Biochemist: A loop tryptophan stands out at this site on a pyridoxamine 5'-phosphate oxidase family protein from Actinomycetes. We start from a 64-residue minibinder.

Target: MEPIPEHPVLFGQPVPQGELLPWSWARERLDRARDFWIATTRPDGSPHTRPVWGVWLDGGFWFSTGSSAARNLAGNPEISVHPAAADEVVVVEGAASVDVSAEAVAAYNAKYSWTFEPDGDGVRDGDGTVGAAFLVRPRVVFGWDADLRAPTRWPFFVA

Starting binder: MDDDDFGGFLDSQMKAIKLHNKLLRKLKAAGVSDAELTDEVRAAISEVVKEAMRDDDLERRILR

Computed backbone of the complex, before any changes:
Amino acid sequence: MEPIPEHPVLFGQPVPQGELLPWSWARERLDRARDFWIATTRPDGSPHTRPVWGVWLDGGFWFSTGSSAARNLAGNPEISVHPAAADEVVVVEGAASVDVSAEAVAAYNAKYSWTFEPDGDGVRDGDGTVGAAFLVRPRVVFGWDADLRAPTRWPFFVA
Amino acid sequence: MDDDDFGGFLDSQMKAIKLHNKLLRKLKAAGVSDAELTDEVRAAISEVVKEAMRDDDLERRILR
């Protein structure tokens, strides 16, 4: 369940021996962050980014979108996710699949004081459909603290 | 269609994010500290955002 931190390759060179950030450091930042950016791939291969709200669950990042990001993910499930802040870096790379669960919706509503309900392969909010819901299963997460002392990777096994 | 061009303000979540962050900026400009942004205050902000999603006049007042 918890990934073992590893030294990344940084600037083409081995990282000095020393500090690694524990997974709890990354998880706390994923839990605490409210705004995230996602990056997806358009059908023509060009990048697309947009902000989302979302929640870190056991096993991945859950969010909903009705924008062209949902179409991009249908064609290519690869995705990058990171909190909006850039001083403490957490970057999730992995694959998204459509996933709607009562637990994910409840966690999202608790985090944002929001009112999503499951609706097919996505969610609705009152009388309006919001869009498909996705679980991003991480392949790897990268972290780098504000003082640049402990760049860290957390590999997750691809199932 | 659901095009990525910036011809608009794209979906309801984008609007909610923008309104929420504007309200936070206004509170911080008025001197509210991070410690004062309790869970209860954050829930109240979400309620105002939800109302503004359905009330164009309130939305405009928040974004001003």

Structural biologist: The structures and binding outcomes we discuss all come from prediction, not measurement. That tryptophan is the target's Trp53, which meets the binder's first helix, while the target's Trp114 meets both the first and second. Each variant is compared with its parent, the best design so far.

Biochemist: What about R42P with K50F, in the binder's second helix? Arg42 sits near the target's Arg34, and Lys50 rests against its Trp114.

Structural biologist: The variant ranks far worse, with no reliable binding geometry. Proline may disrupt the helix, but the two effects can't be separated.

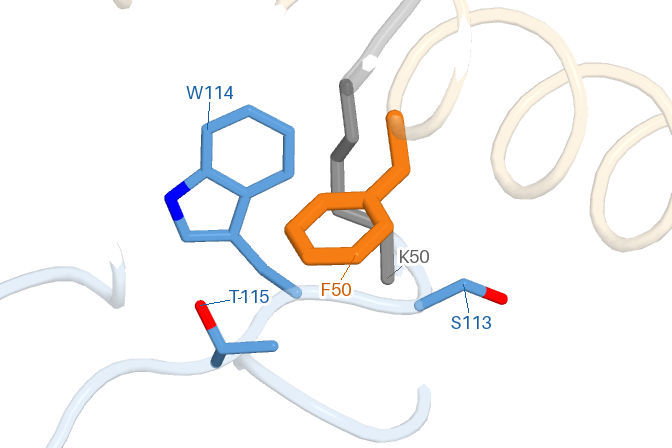
K50F near the target's Ser113, Trp114 and Thr115, with the old side chain gray, the new one orange and target residues blue. Here and below, any dashes link polar atoms that lie close in one sampled model; the description keeps to bonds found in a majority of the models.

Biochemist: And R42H alone, replacing that same arginine?

Structural biologist: It is predicted to bind better and becomes the parent. His42 lies against the target's Arg34, and being mostly neutral, it probably relieves the repulsion between positive charges.

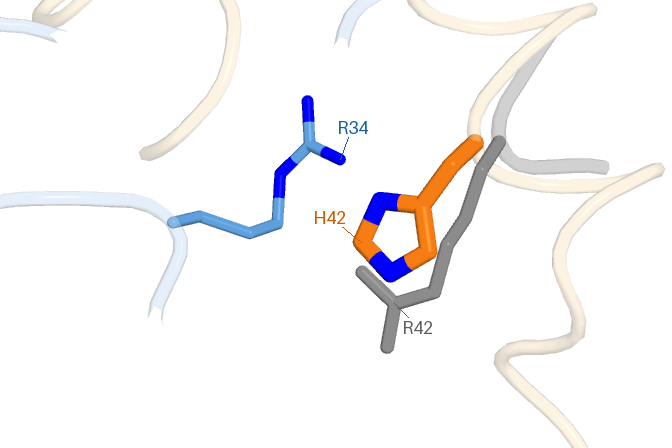
R42H beside the target's Arg34.

Biochemist: Take M14F, I17W and S46Y. In the first helix, Met14 touches the target's Pro51, and Ile17 its Pro51, Val52 and Trp53. Ser46, in the second, hydrogen-bonds to the target's Tyr112 backbone.

Structural biologist: The calculation strongly disfavors them and cannot place the binder confidently. Three bulky rings may overcrowd the interface.

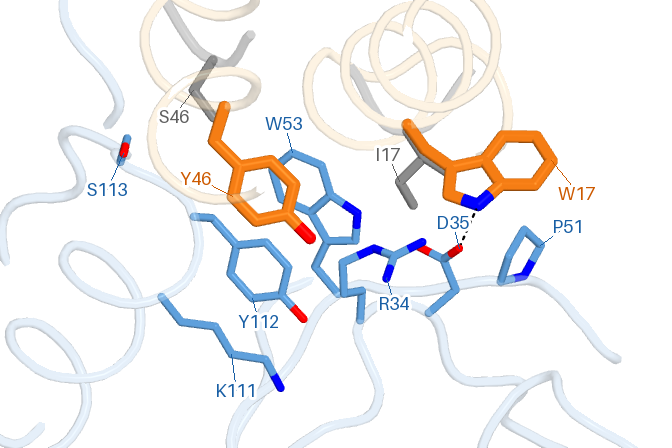
S46Y and I17W, with target residues including Pro51, Trp53 and Tyr112.

Biochemist: How about M14E with H20Y? Met14 touches the target's Pro51, while His20, further along that helix, contacts its Trp53 and hydrogen-bonds to its Arg34.

Structural biologist: This pair ranks better, and both carry forward. Glu14 keeps the Pro51 contact and takes over a salt bridge to the target's Arg50 from the binder's Asp11. Tyr20 preserves the histidine's contacts with a larger ring. Either could account for the gain.

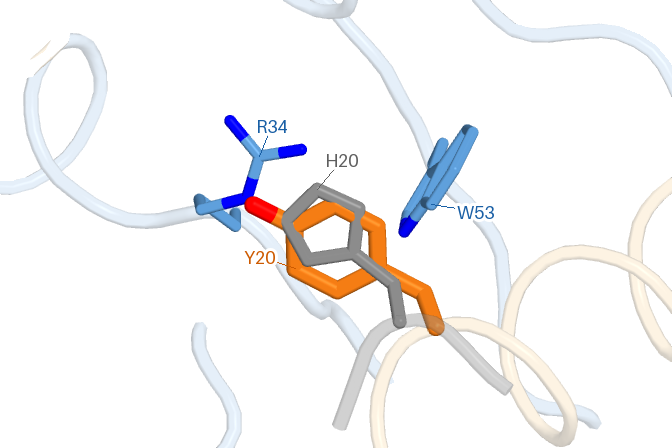
H20Y with the target's Arg34 and Trp53.

Biochemist: Then Y20E, replacing the tyrosine that meets the target's Arg34 and Trp53?

Structural biologist: That is a much poorer predicted binder, lacking any dependable docked arrangement. Glutamate could pair with arginine, but presumably cannot replace the ring's packing.

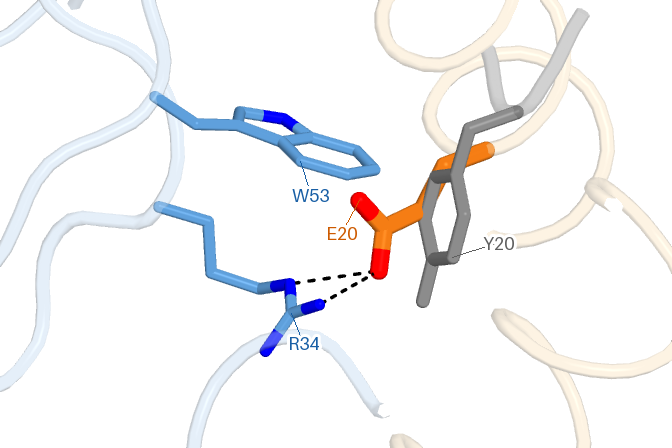
Y20E with the target's Arg34 and Trp53.

Biochemist: Consider D11S, S46I and R64Q. Asp11, in the binder's opening loop, touches the target's Thr65 and hydrogen-bonds to its Gly66 backbone. Ser46 meets the target's Tyr112 and Ser113, and terminal Arg64 has no lasting partner.

Structural biologist: They are predicted to destabilize the complex greatly. The binder shifts, Ser11 disengages, and Ile46 touches the target's Trp53, Tyr112 and Ser113 without the hydrogen bond. Lost backbone bonds and reduced packing on the target's Trp114 may both contribute.

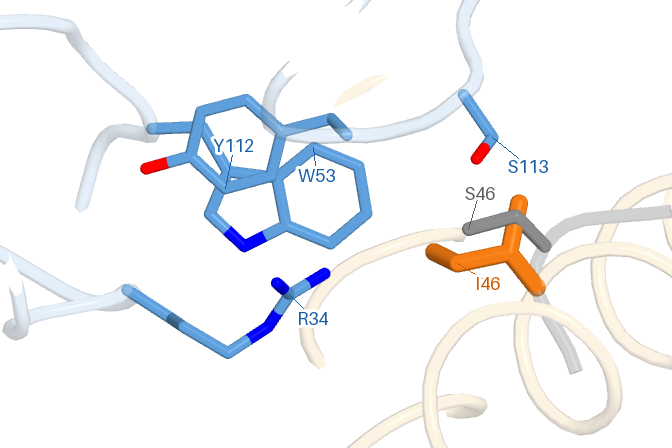
S46I among the target's Arg34, Trp53, Tyr112 and Ser113.

Biochemist: What of D2I with K50Y? Asp2 has no steady partner in the opening loop. Lys50 lies on the target's Trp114 and now hydrogen-bonds to its Ser113 backbone.

Structural biologist: Predicted binding is far worse, and the binder's placement is uncertain. Both variants with a ring at position 50 fare badly, suggesting a poor fit, though neither isolates that substitution.

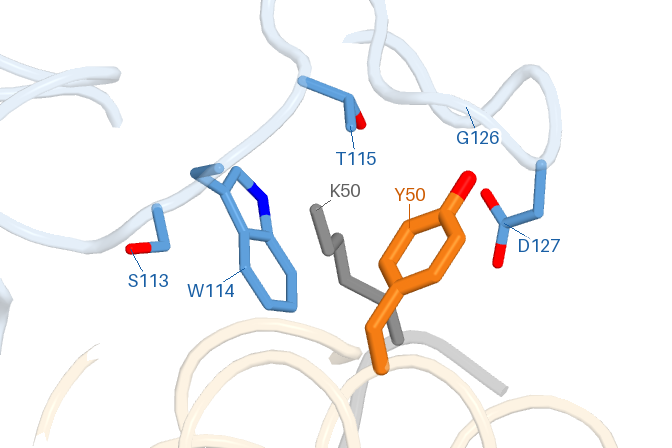
K50Y with target residues including Ser113, Trp114 and Asp127.

Biochemist: And D11Q by itself, where aspartate meets the target's Thr65 and Gly66?

Structural biologist: It ranks worse. Gln11 still touches Gly66 but loses the backbone hydrogen bond. A short carboxylate seems better placed to accept it.

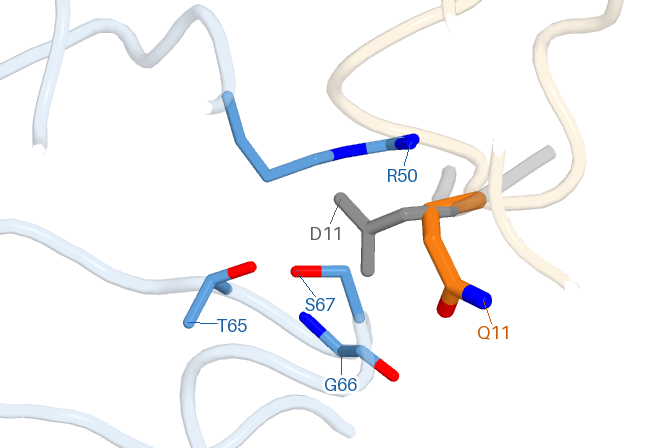
D11Q near the target's Arg50, Thr65, Gly66 and Ser67.

Biochemist: Next come S12K and K18V in the first helix, with V32M in a loop. None of the old residues steadily touches the target.

Structural biologist: The calculation favors this variant, so all three enter the parent. Lys12 forms a salt bridge with the target's Asp125, hydrogen-bonds to its Gly128 and Thr129 backbone, and lies against its Val130. Val18 and Met32 make no lasting contact, so lysine reaching this acidic loop is the likeliest explanation, though unproven.

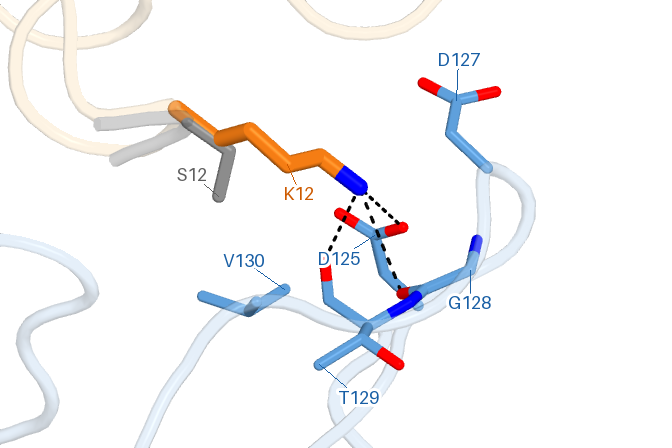
S12K with the target's Asp125, Asp127, Gly128, Thr129 and Val130.

Biochemist: What happens with F6L, Y20L and E47Q? The backbone of Phe6, in the opening loop, hydrogen-bonds to the target's Arg50. Tyr20 meets its Arg34 and Trp53, and Glu47, in the second helix, grazes its Ser113.

Structural biologist: The result is a far poorer predicted binder. Leu6 and Gln47 keep the old contacts, but Leu20 only brushes Arg34 and Trp53 and cannot hydrogen-bond through its side chain. That makes position 20 the main suspect.

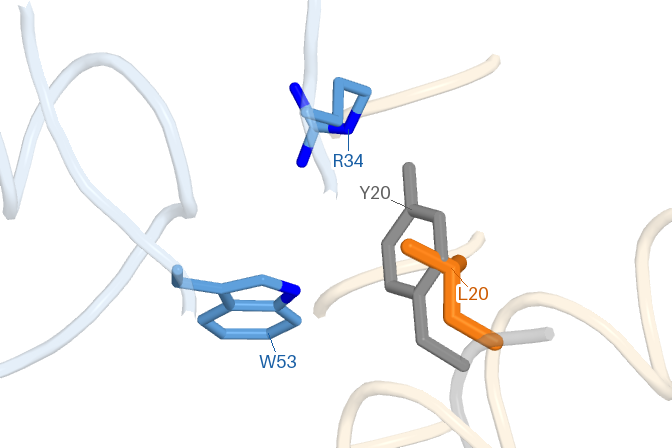
Y20L with the target's Arg34 and Trp53.

Biochemist: And N21K? That first-helix asparagine hydrogen-bonds to the target's Asp35.

Structural biologist: It is predicted to bind worse, although Lys21 makes a salt bridge to Asp35. The contacts don't explain the loss.

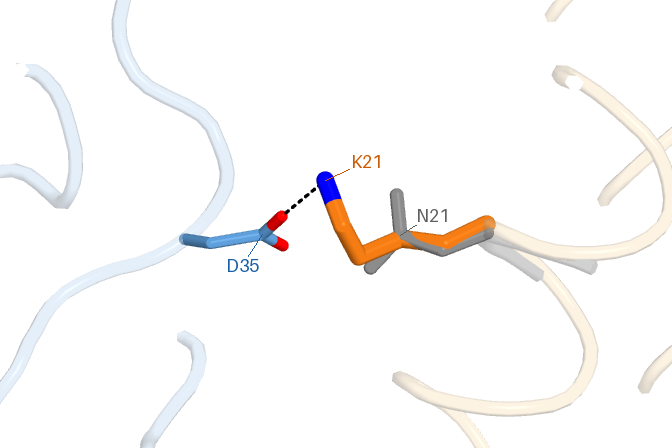
N21K beside the target's Asp35.

Biochemist: Suppose D11V accompanies Y20E. Asp11 now hydrogen-bonds to the target's Gly66 and Ser67 backbone, and Tyr20 still meets its Arg34 and Trp53.

Structural biologist: That ranks far worse. The binder moves and Val11 loses contact. Glu20 pairs with Arg34, but leaves Trp53 and sits near the target's negatively charged Asp35, which may add to the cost of losing the ring.

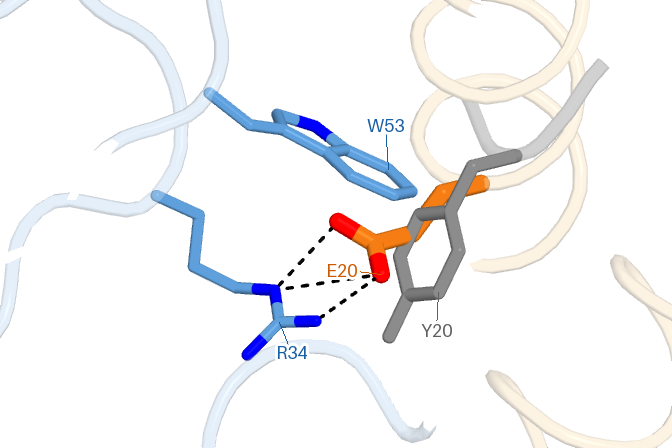
Y20E next to the target's Arg34 and Trp53.

Biochemist: How do D3N, E14D and E47D fare? Asp3, in the opening loop, skims the target's Arg71, and Glu47 its Ser113. Glu14 pairs with its Arg50 and touches its Pro51.

Structural biologist: They are disfavored by the calculation. Asn3 and Asp47 lose those faint contacts, while Asp14 keeps the salt bridge but loses Pro51. Length may matter at position 14 as well as charge.

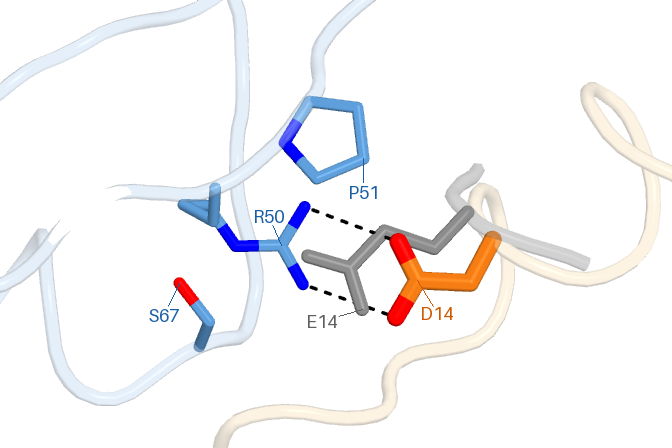
E14D with the target's Arg50, Pro51 and Ser67.

Biochemist: What about L27A, at a first-helix leucine with no steady target contact?

Structural biologist: The ranking is essentially unchanged, so the parent stays. Ala27 doesn't engage the target either, which probably explains the tolerance.

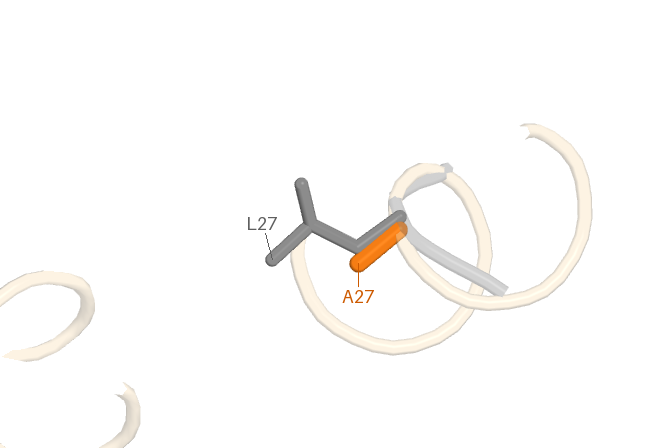
L27A, with no target residue close enough to be drawn.

Biochemist: Take A16L, S46T and K50A. Ala16, in the first helix, touches the target's Trp53 and Trp114. Ser46 and Lys50 both contact Trp114 and hydrogen-bond to the target's backbone at Tyr112 and Ser113, respectively.

Structural biologist: Together they are predicted to destabilize the complex. All three new residues still touch Trp114, and Leu16 keeps Trp53, but both hydrogen bonds disappear. That loss may be responsible, or leucine may crowd the tryptophans.

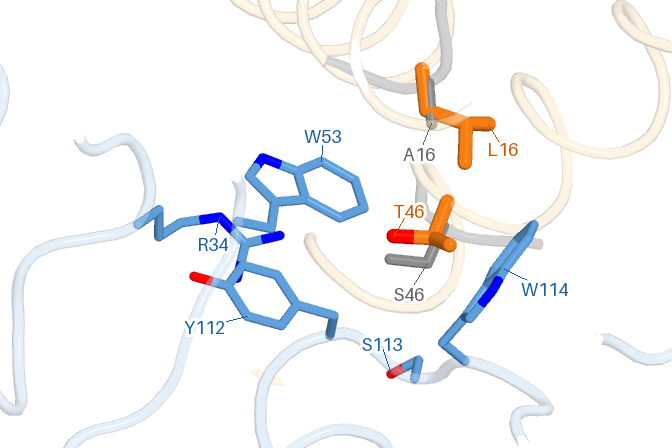
S46T and A16L with target residues including Trp53, Tyr112, Ser113 and Trp114.

Biochemist: And E14R, I17L and Y20F? Along the first helix, Glu14 pairs with the target's Arg50, Ile17 covers its Pro51 through Trp53, and Tyr20 meets its Arg34 and Trp53.

Structural biologist: This variant is predicted to bind far worse, with no trustworthy model of the complex. Arg14 would plausibly repel the target's Arg50, but the altered branching at 17 and missing hydroxyl at 20 could also contribute.

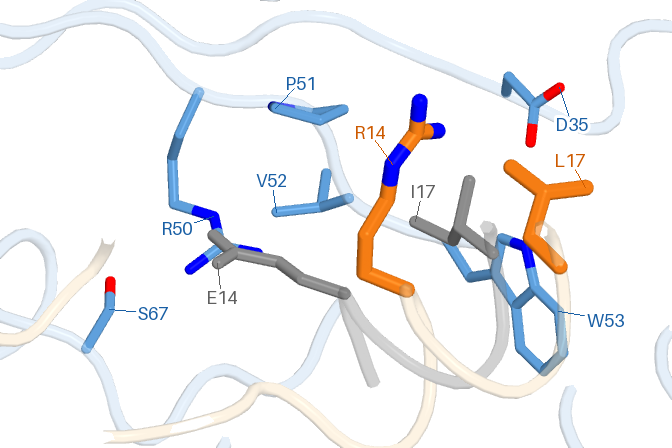
I17L and E14R with target residues including Arg50, Pro51, Val52 and Trp53.

Biochemist: What about M53L? That second-helix methionine just grazes the target's Asp127.

Structural biologist: It ranks about level with the parent and isn't kept. Leu53 gains contact with the target's Trp114 while the binder's Lys12 loses the target's Val130, perhaps an even trade.

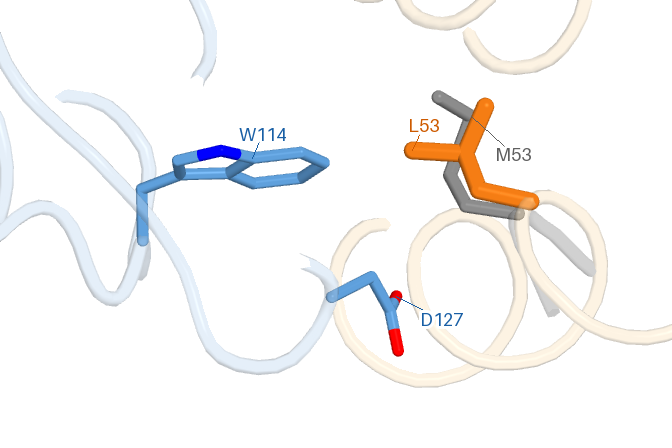
M53L near the target's Trp114 and Asp127.

Biochemist: Which design comes out best overall?

Structural biologist: The one carrying S12K, M14E, K18V, H20Y, V32M and R42H. It ranks far better than the start, and its interface is predicted with confidence.

Final binder: MDDDDFGGFLDKQEKAIVLYNKLLRKLKAAGMSDAELTDEVHAAISEVVKEAMRDDDLERRILR

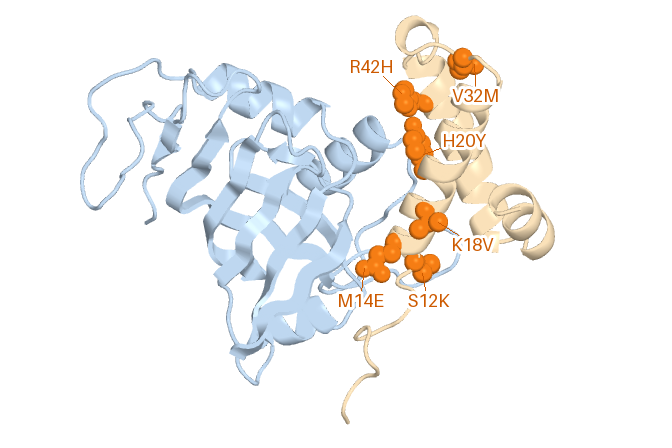
The final complex, with the target pale blue, the binder pale orange and side chains that differ from the start as orange spheres.

Biochemist: So what does this target want from a binder?

Structural biologist: The predictions favor compact nonpolar packing around the target's Trp53 and Trp114, supplied by the binder's Ala16, Ile17 and Val49, with Gln13 alongside. At position 20 they favor a hydrogen-bonding ring, such as tyrosine, against the target's Arg34 and Trp53.

Around that core, they favor the binder's Asp11, Ser46 and Lys50 hydrogen-bonding to target backbone, and its Asn21 facing the target's Asp35. The preferred charges are lysine at 12 toward the target's Asp125 and glutamate at 14 toward its Arg50, though several of these preferences rest on combined substitutions.

The clearest things to avoid are arginine at 42, glutamate at 20, glutamine at 11 and lysine at 21. Bulky rings at 14, 17, 46 and 50 look risky too, and an added salt bridge does not guarantee better predicted binding.